# Designing a Minibinder for a Bacterial Aha1-Like Domain

## The target and its site

The target is a bacterial protein described as an activator of Hsp90 ATPase homologue 1/2-like C-terminal domain-containing protein. Its family is named after Aha1, a co-chaperone that stimulates the ATPase activity of Hsp90. The binder is a minibinder of 66 residues. The structures here are computed, not measured, and each verdict on binding reflects how a structure prediction model scored the interface of that variant.

Target: MTAASDKHGDKYGQIVGPTEVRFQRLLPGPVEMVWAFLTDSRKRGEWLASGPMDLKPGGKARLSFKHADLSPNKAPAPEKYRNLDAKGHESDHEIIQVEPPRLLAMTWPRNSEVTFELTPQGDHVLLTVTHRRLASRDDMIDVSGGWHSHLDILVERANGRVPPAFWTVFGDLEEEYDRRYPKG

Starting design: MEEREEGLSPEERRELYLEELYEDFKRYVRRHGRDEDYLRRKLRSFLSYPGPFSDEEIEEYLRRRR

Here is the predicted structure of the unmutated complex.
């Protein structure tokens, strides 16, 4: 039996090229509402990271990550992430391309790039997140645990619900992606 | 008094943070029976995703520890 595509939407990331992974999530519309979750510091801070973003090619963005702030529900970080969770971190990014309200691309750590694409589908919006120029399979696994967890939280926020704690969703996702992604 | 962080330059604080994340990861590797090859292979991605450390910063840190 071959693995058939899941018609209900697969929330798991997929390797879609030699250096890239992709996630898709269906969100309630309108597209302008979903765009605000990408571009407004406060709304982006509800699921990913707050911070200023100069929305033009070459514009600078500084994202502030604090996983404990993403939900009123709390769960302890795994031991390997204890200090990261306690301290959070900031990162610098550059806007590569922006086409409101449909496309935002920006640089990411380790010379990688992330593209957010919004495709209206009736009263819903398909969000596609592509992370490319990933240096290794290990990079793909590591970003996939994070994206999966952040996007689960986004789905809840966009639907007006209280999300689970980041670390509750995160669970064993890195091990799950290690099983899912081809080893060689 | 928290003398370890008091009086540190921004660069020294950043290096201390890198070391803290590295030690968290080493503890994980040890507790889960992973070997040195796993540690070496995964360290850079771990320190970059979620940490904001560049490959250059990580390489310099590792060089100084040898």
């Amino acid at each position: 039996m071959t693995a058939a595509s899941d018609k209900h939407g697969d929330k798991y990331g997929q390797i879609v090229g030699p250096t890239e992974v992709r996630f898709q999530r269906l969100l309630p519309g309108p597209v302008e509402m979903v765009w605000a979750f990408l571009t407004d510091s406060r709304k982006r801070g509800e699921w990913l990271a707050s911070g200023p973003m100069d929305l033009k090619p070459g514009g600078k963005a500084r994202l502030s990550f604090k996983h404990a702030d993403l939900s009123p529900n709390k769960a302890p970080a795994p031991e390997k992430y204890r200090n990261l969770d306690a301290k959070g971190h900031e990162s610098d990014h550059e806007i590569i391309q922006v086409e409101p309200p449909r496309l935002l691309a920006m640089t990411w750590p380790r010379n990688s790039e992330v593209t957010f694409e919004l495709t209206p589908q009736g009263d819903h919006v398909l969000l596609t997140v592509t992370h490319r120029r990933l240096a290794s399979r290990d990079d793909m696994i590591d970003v996939s645990g994070g994206w999966h967890s952040h996007l689960d939280i986004l789905v809840e926020r966009a639907n007006g619900r209280v999300p689970p704690a980041f670390w509750t969703v995160f669970g064993d996702l890195e091990e799950e992606y290690d099983r899912r992604y081809p080893k060689g | 008094m928290e003398e370890r962080e008091e009086g540190l330059s921004p660069e020294e604080r950043r290096e201390l943070y890198l070391e803290e994340l590295y030690e968290d990861f080493k503890r994980y590797v040890r507790r889960h029976g992973r070997d040195e090859d796993y540690l070496r292979r995964k360290l850079r991605s771990f320190l970059s995703y979620p940490g904001p450390f560049s490959d250059e910063e990580i390489e310099e840190y590792l060089r100084r520890r040898r």

The site combines helices, strands and loops of the target. Acidic side chains (E79, D138, D139, D142, E174) lie near basic ones (K80, K87, R110), with Y81, L84, W108 and V143 offering less polar surface. In the starting model, the binder's helix 1 runs past K80, N83 and K87, its helix 2 lies against Y81, R110 and the D138–D142 helix, and D55 on helix 3 reaches R110. Each variant below changes the working design, the best one found up to that point.

## Helices 1 and 2 at K80 and Y81

The first variant was F25Q, on helix 1. F25 made only slight contact with the target's K80. The modelled interaction stayed about the same, and the working design kept F25. Q25 formed a side-chain hydrogen bond to the backbone of K80, but F46 lost its contact with K80 in the same model. One polar contact gained for a nonpolar one lost may explain the lack of change.

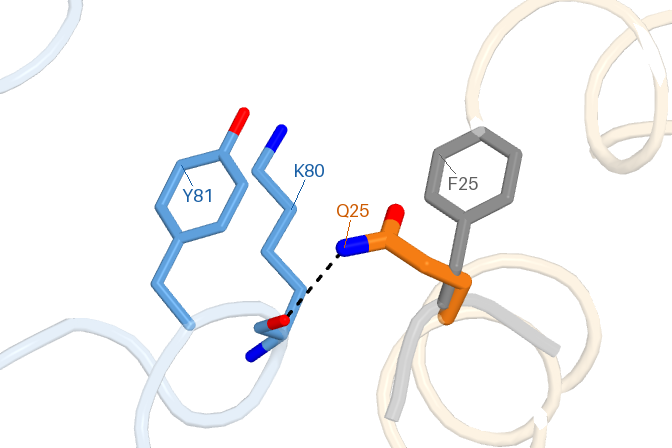
F25Q beside target residues K80 and Y81, with the old side chain in gray, the new one in orange and the target in blue. These views use one predicted model apiece and draw its polar contacts as dashes; the text counts only contacts that most of the models share.

The next replacement, F46V, was on helix 2, where F46 lay against K80 and Y81 of the target. The modelled interaction got stronger, and V46 was carried forward. V46 kept the contact with Y81 but not the one with K80. Around it, F25 now met Y81, L47 met L84, and K42 formed a salt bridge with E174, while E20 lost its contacts with N83 and K87. The smaller valine may have let neighboring side chains settle closer to the target.

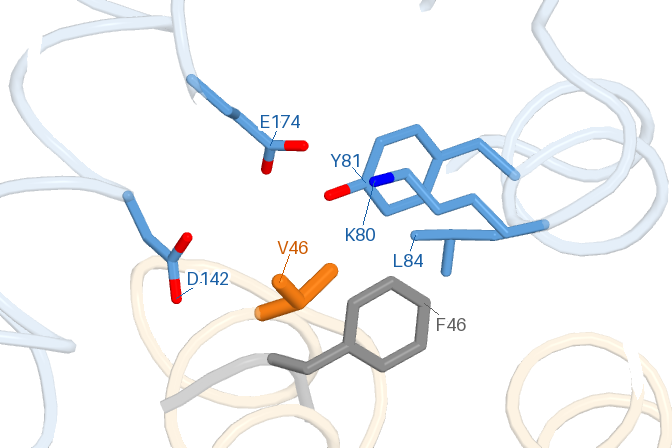
F46V with target residues K80, Y81, L84, D142 and E174.

## Helix 2 beside R110

Y49I came next, also on helix 2. Y49 touched R110, H131, L134, D139 and V143 of the target and hydrogen-bonded to D139. The replacement was computed to be highly unfavorable, so Y49 stayed. The model gave no reliable placement for I49, so there are no new contacts to read. Isoleucine has no hydroxyl to replace the hydrogen bond, though that alone may not account for so large a drop.

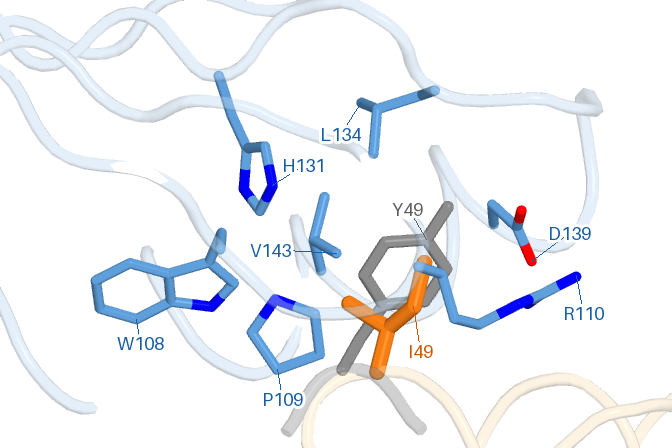
Y49I and the surrounding target residues W108, P109, R110, H131, L134, D139 and V143.

R44T tested a nearby position on helix 2. R44 sat close to the target's R110, a pairing of like charges. The modelled interaction became far weaker, and R44 was retained. Relieving the repulsion would be expected to help, so charge does not explain this result, and without a dependable pose for T44 the contacts offer no other reason.

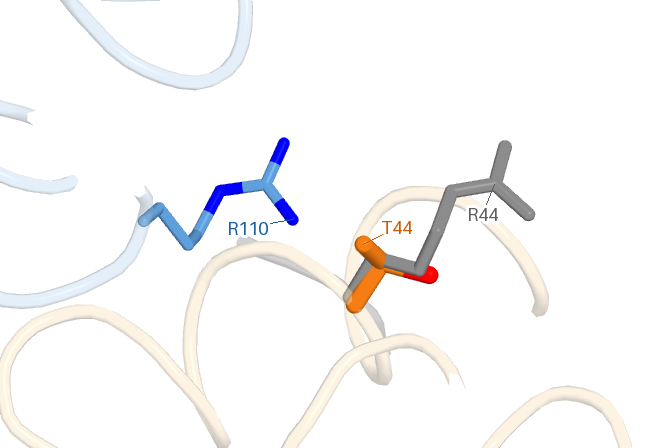
R44T near target residue R110.

## From the K87 edge back to R110

E5L changed the loop before helix 1, where E5 had only a light contact with the target's K87. The prediction was much weaker binding, and E5 was kept. L5 could not be placed with confidence. Leucine cannot offer K87 an opposite charge, which may be part of the reason, but so slight a contact leaves most of the loss unexplained.

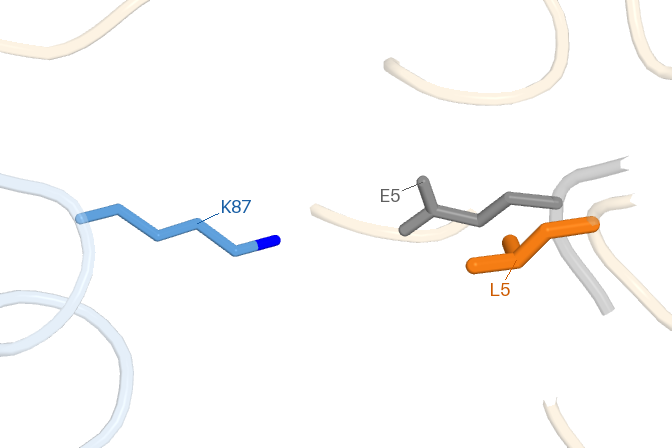
E5L near target residue K87.

The following variant carried two replacements on helix 2, S48T and Y49I. S48 rested on R110, and Y49 had the contacts described earlier. Together they were computed to be favorable, and both entered the working design. T48 still rested on R110, while I49 kept R110, H131, D139 and V143 but gave up L134 and the hydrogen bond to D139. S45 gained hydrogen bonds to D139 and to the backbone of D138. Since Y49I alone had fared so badly, the benefit belongs to the pair; threonine's extra methyl group may help isoleucine fit, but S48T was not tested by itself.

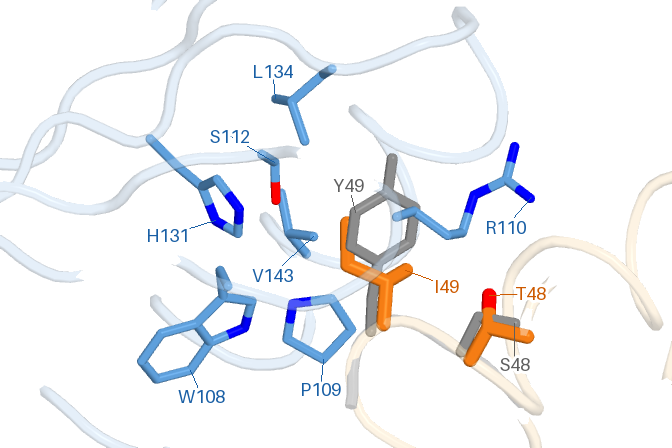
S48T and Y49I with target residues W108, P109, R110, S112, H131, L134 and V143.

## Helix 1 along K87 and N83

In Y17M, the replacement fell on helix 1, where Y17 lay against the target's K87. The modelled interaction weakened severely, and Y17 remained. No trustworthy pose emerged for M17. Methionine lacks an aromatic ring to set against the lysine, a plausible cause of the loss.

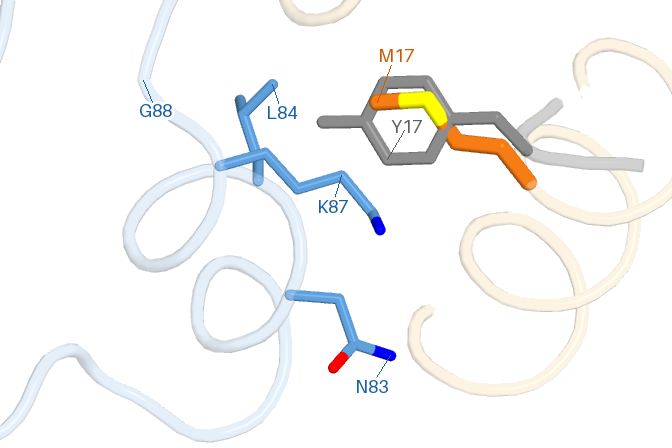
Y17M with target residues N83, L84, K87 and G88.

A double variant then combined E5K in the loop with E20D on helix 1. E5 formed a salt bridge with K87, and E20 rested on N83. The pair was computed to be very unfavorable, and neither was adopted. Neither new side chain had a confident position. K5 would put a positive charge near the positive K87, a likely source of trouble, although this variant cannot separate its effect from that of E20D.

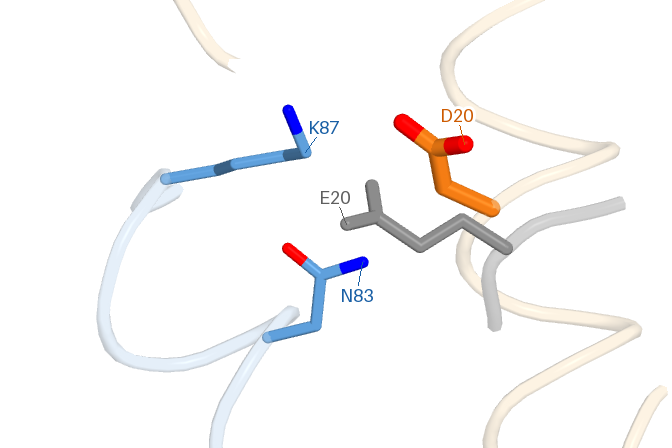
E20D with target residues N83 and K87.

## Helix 3 facing R110

D55T was made on helix 3, where D55 formed a salt bridge with the target's R110. The modelled interaction hardly moved, and D55 stayed. T55 has no charge and made only marginal contact with R110, which suggests that this exposed pairing adds little to the prediction.

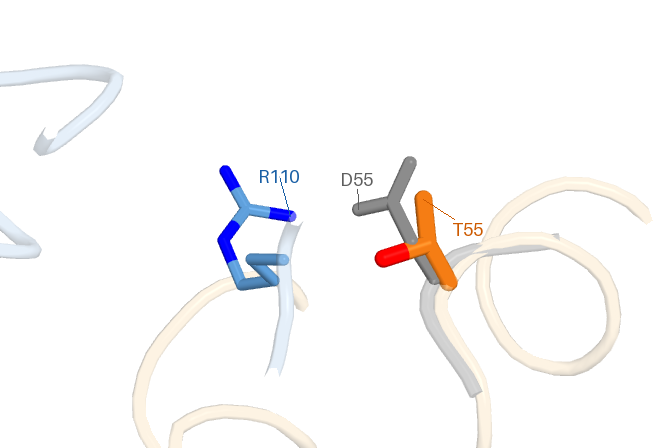
D55T near target residue R110.

At the same position, D55H replaced the same salt bridge with a different polar group. It too left the modelled interaction roughly where it was, and the working design did not change. H55 touched R110 and hydrogen-bonded to it, while S45 lost its hydrogen bonds to D138 and D139. These shifts may simply offset one another.

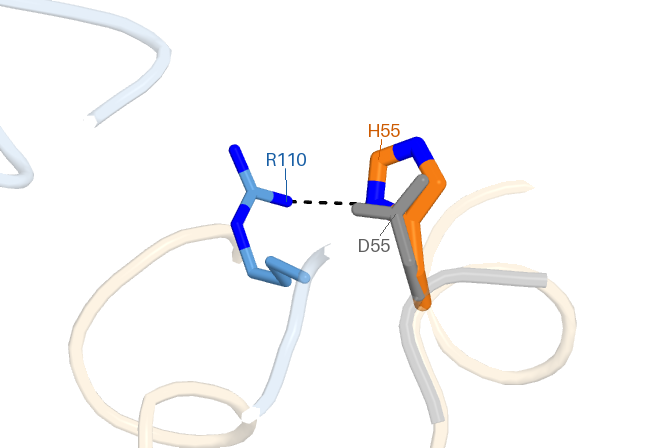
D55H near target residue R110.

## Helix 2 from Y81 to D142

Another double variant joined R44H and V46F. R44 had only a faint contact with R110, and V46 lay against Y81. The modelled interaction got weaker, and both original residues were kept. H44 still only grazed R110. F46 touched K80 and Y81, while K42 lost its salt bridge with E174 and L47 its contact with L84. The larger phenylalanine may have disturbed these neighbors, but the share owed to R44H is unknown.

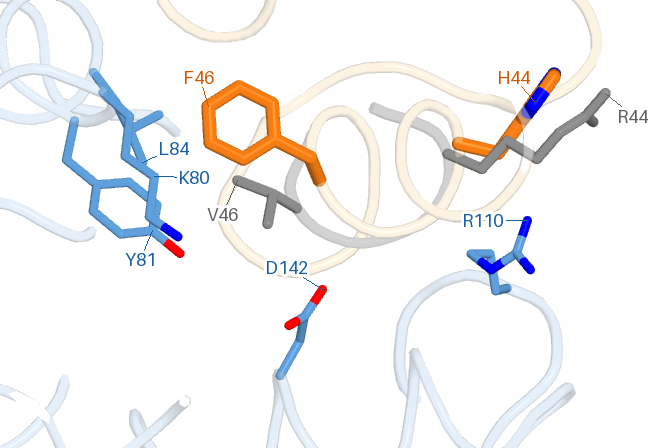
R44H and V46F with target residues K80, Y81, L84, R110 and D142.

P50N was made near the end of helix 2, where P50 rested on F65 and P109 of the target. The modelled interaction became stronger, and N50 joined the working design. Its side chain hydrogen-bonded to the backbone of D142, T48 gained a hydrogen bond to R110, and S45 gained one to the backbone of D139. Asparagine has a polar side chain that proline lacks, which probably accounts for the new bond to D142.

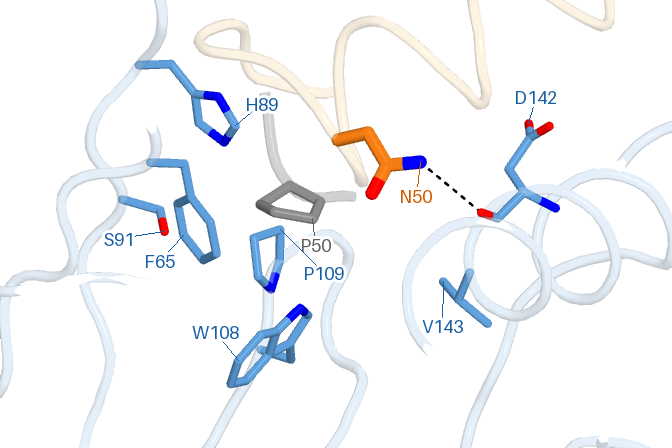
P50N with target residues F65, H89, S91, W108, P109, D142 and V143.

## Helices 3 and 1 around the new helix 2

D55E lengthened the acidic side chain that paired with R110. The result was nearly level with the working design, which kept D55. E55 preserved both the contact and the salt bridge, as expected when the charge is unchanged.

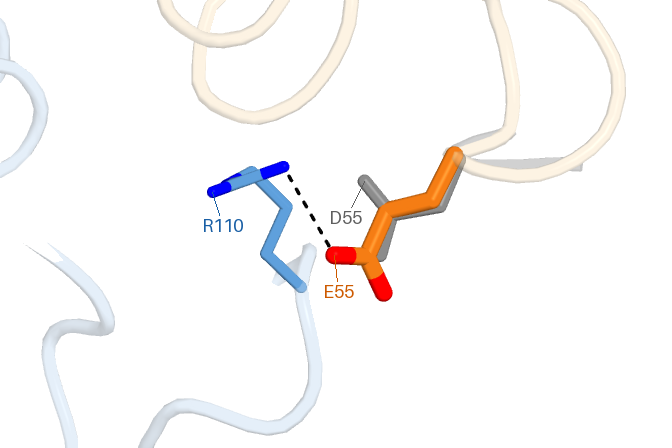
D55E near target residue R110.

Y28H and V46F were then combined. Y28, on helix 1, lay against K80, and V46 against Y81. Together they were computed to be unfavorable, and neither was kept. H28 still touched K80, while F46 spread over Y81, L84 and D142. S45, however, lost its hydrogen bonds to D138 and D139. The bulk of F46 may be to blame, though Y28H could also contribute.

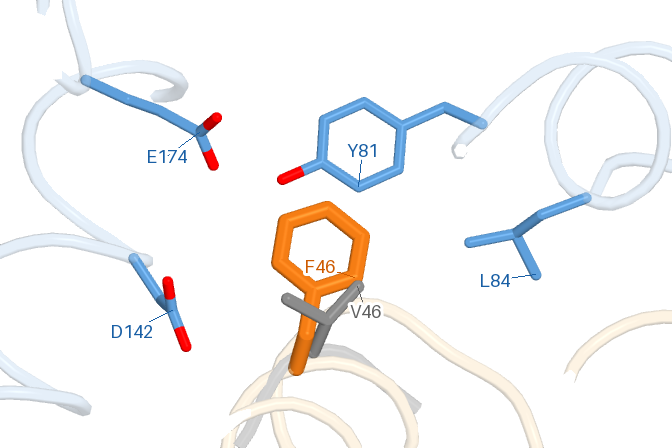
V46F with target residues Y81, L84, D142 and E174.

E20F and D55E formed the next pair, changing a residue that rested on N83 and one that paired with R110. The modelled interaction was practically unaltered, and the working design stood. F20 only skimmed N83, and E55 kept its salt bridge. The contact at N83 therefore seems to carry little weight.

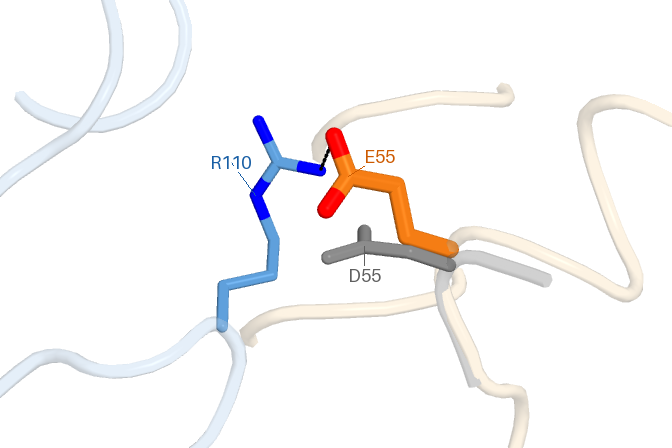
D55E near target residue R110.

E20D was next made alone, with E20 again resting on N83. The modelled interaction showed no real change, and E20 stayed. D20 scarcely reached N83, as its shorter side chain would suggest, while D24 gained a hydrogen bond to the backbone of N83.

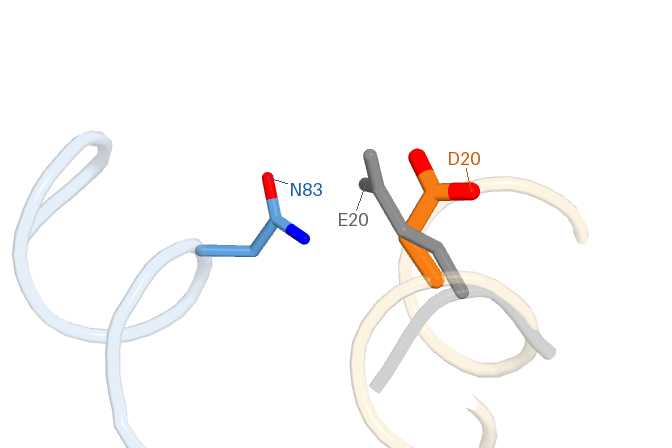
E20D near target residue N83.

## The middle of helix 2

I49F put a ring where I49 touched R110 and V143. The modelled interaction became dramatically weaker, and I49 was retained. F49 actually gained contacts, with W108, P109 and D139, but S45 lost its hydrogen bonds to the backbones of D138 and D139. The larger ring may have pushed S45 out of place; the contacts do not fully explain the size of the loss.

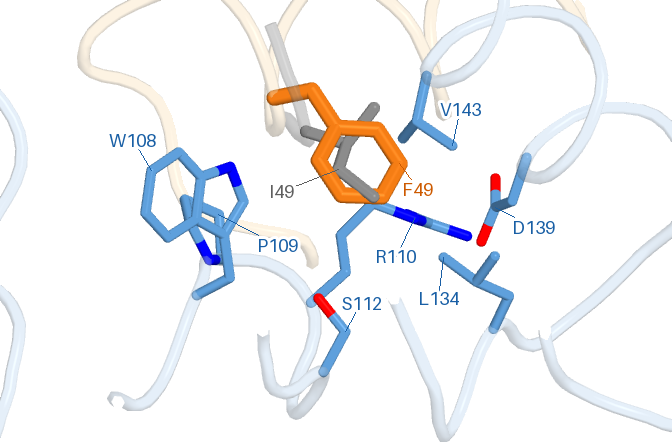
I49F with target residues W108, P109, R110, S112, L134, D139 and V143.

The best design overall is therefore the starting one with F46V, S48T, Y49I and P50N, and its modelled interaction is far stronger than the original's.

Final design: MEEREEGLSPEERRELYLEELYEDFKRYVRRHGRDEDYLRRKLRSVLTINGPFSDEEIEEYLRRRR

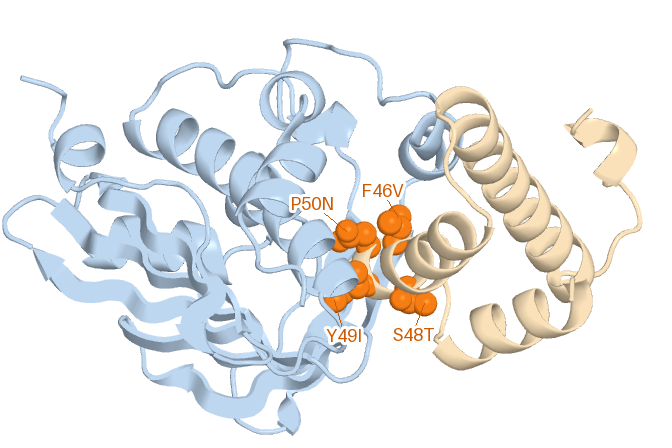
The whole final complex, with the target in pale blue, the binder in pale orange and the side chains that differ from the start as orange spheres.

## What this target wants from a binder

The predictions favor a helix 2 that fits closely between Y81, R110 and the acidic D138–D142 helix. Position 46 favors a small aliphatic side chain: valine beat phenylalanine directly, and both variants that restored phenylalanine did worse, though each carried a second change. Position 49 favors isoleucine when threonine is at 48; isoleucine beside S48 failed, as did phenylalanine beside T48. Position 50 favors asparagine, whose side chain can hydrogen-bond to the target's backbone.

Beside K87, the predictions favor an aromatic residue at 17 and an acidic one at 5. A nonpolar residue at 5 is best avoided, and probably a basic one too, although lysine was tried only alongside E20D. R44 is also worth keeping, for reasons the contacts leave unclear.

Other positions look more forgiving. Position 55 accepted threonine, histidine and glutamate with little change, and position 20 accepted aspartate, and phenylalanine in a pair. In the final model, R31, R41 and K42 pair with acidic target residues, and S45 hydrogen-bonds to D138, D139 and D142. None of these four was varied, so their importance is inferred from contacts alone. The broader lesson is that more contact is not always better: a larger side chain can touch more of the target and still be predicted to bind less well.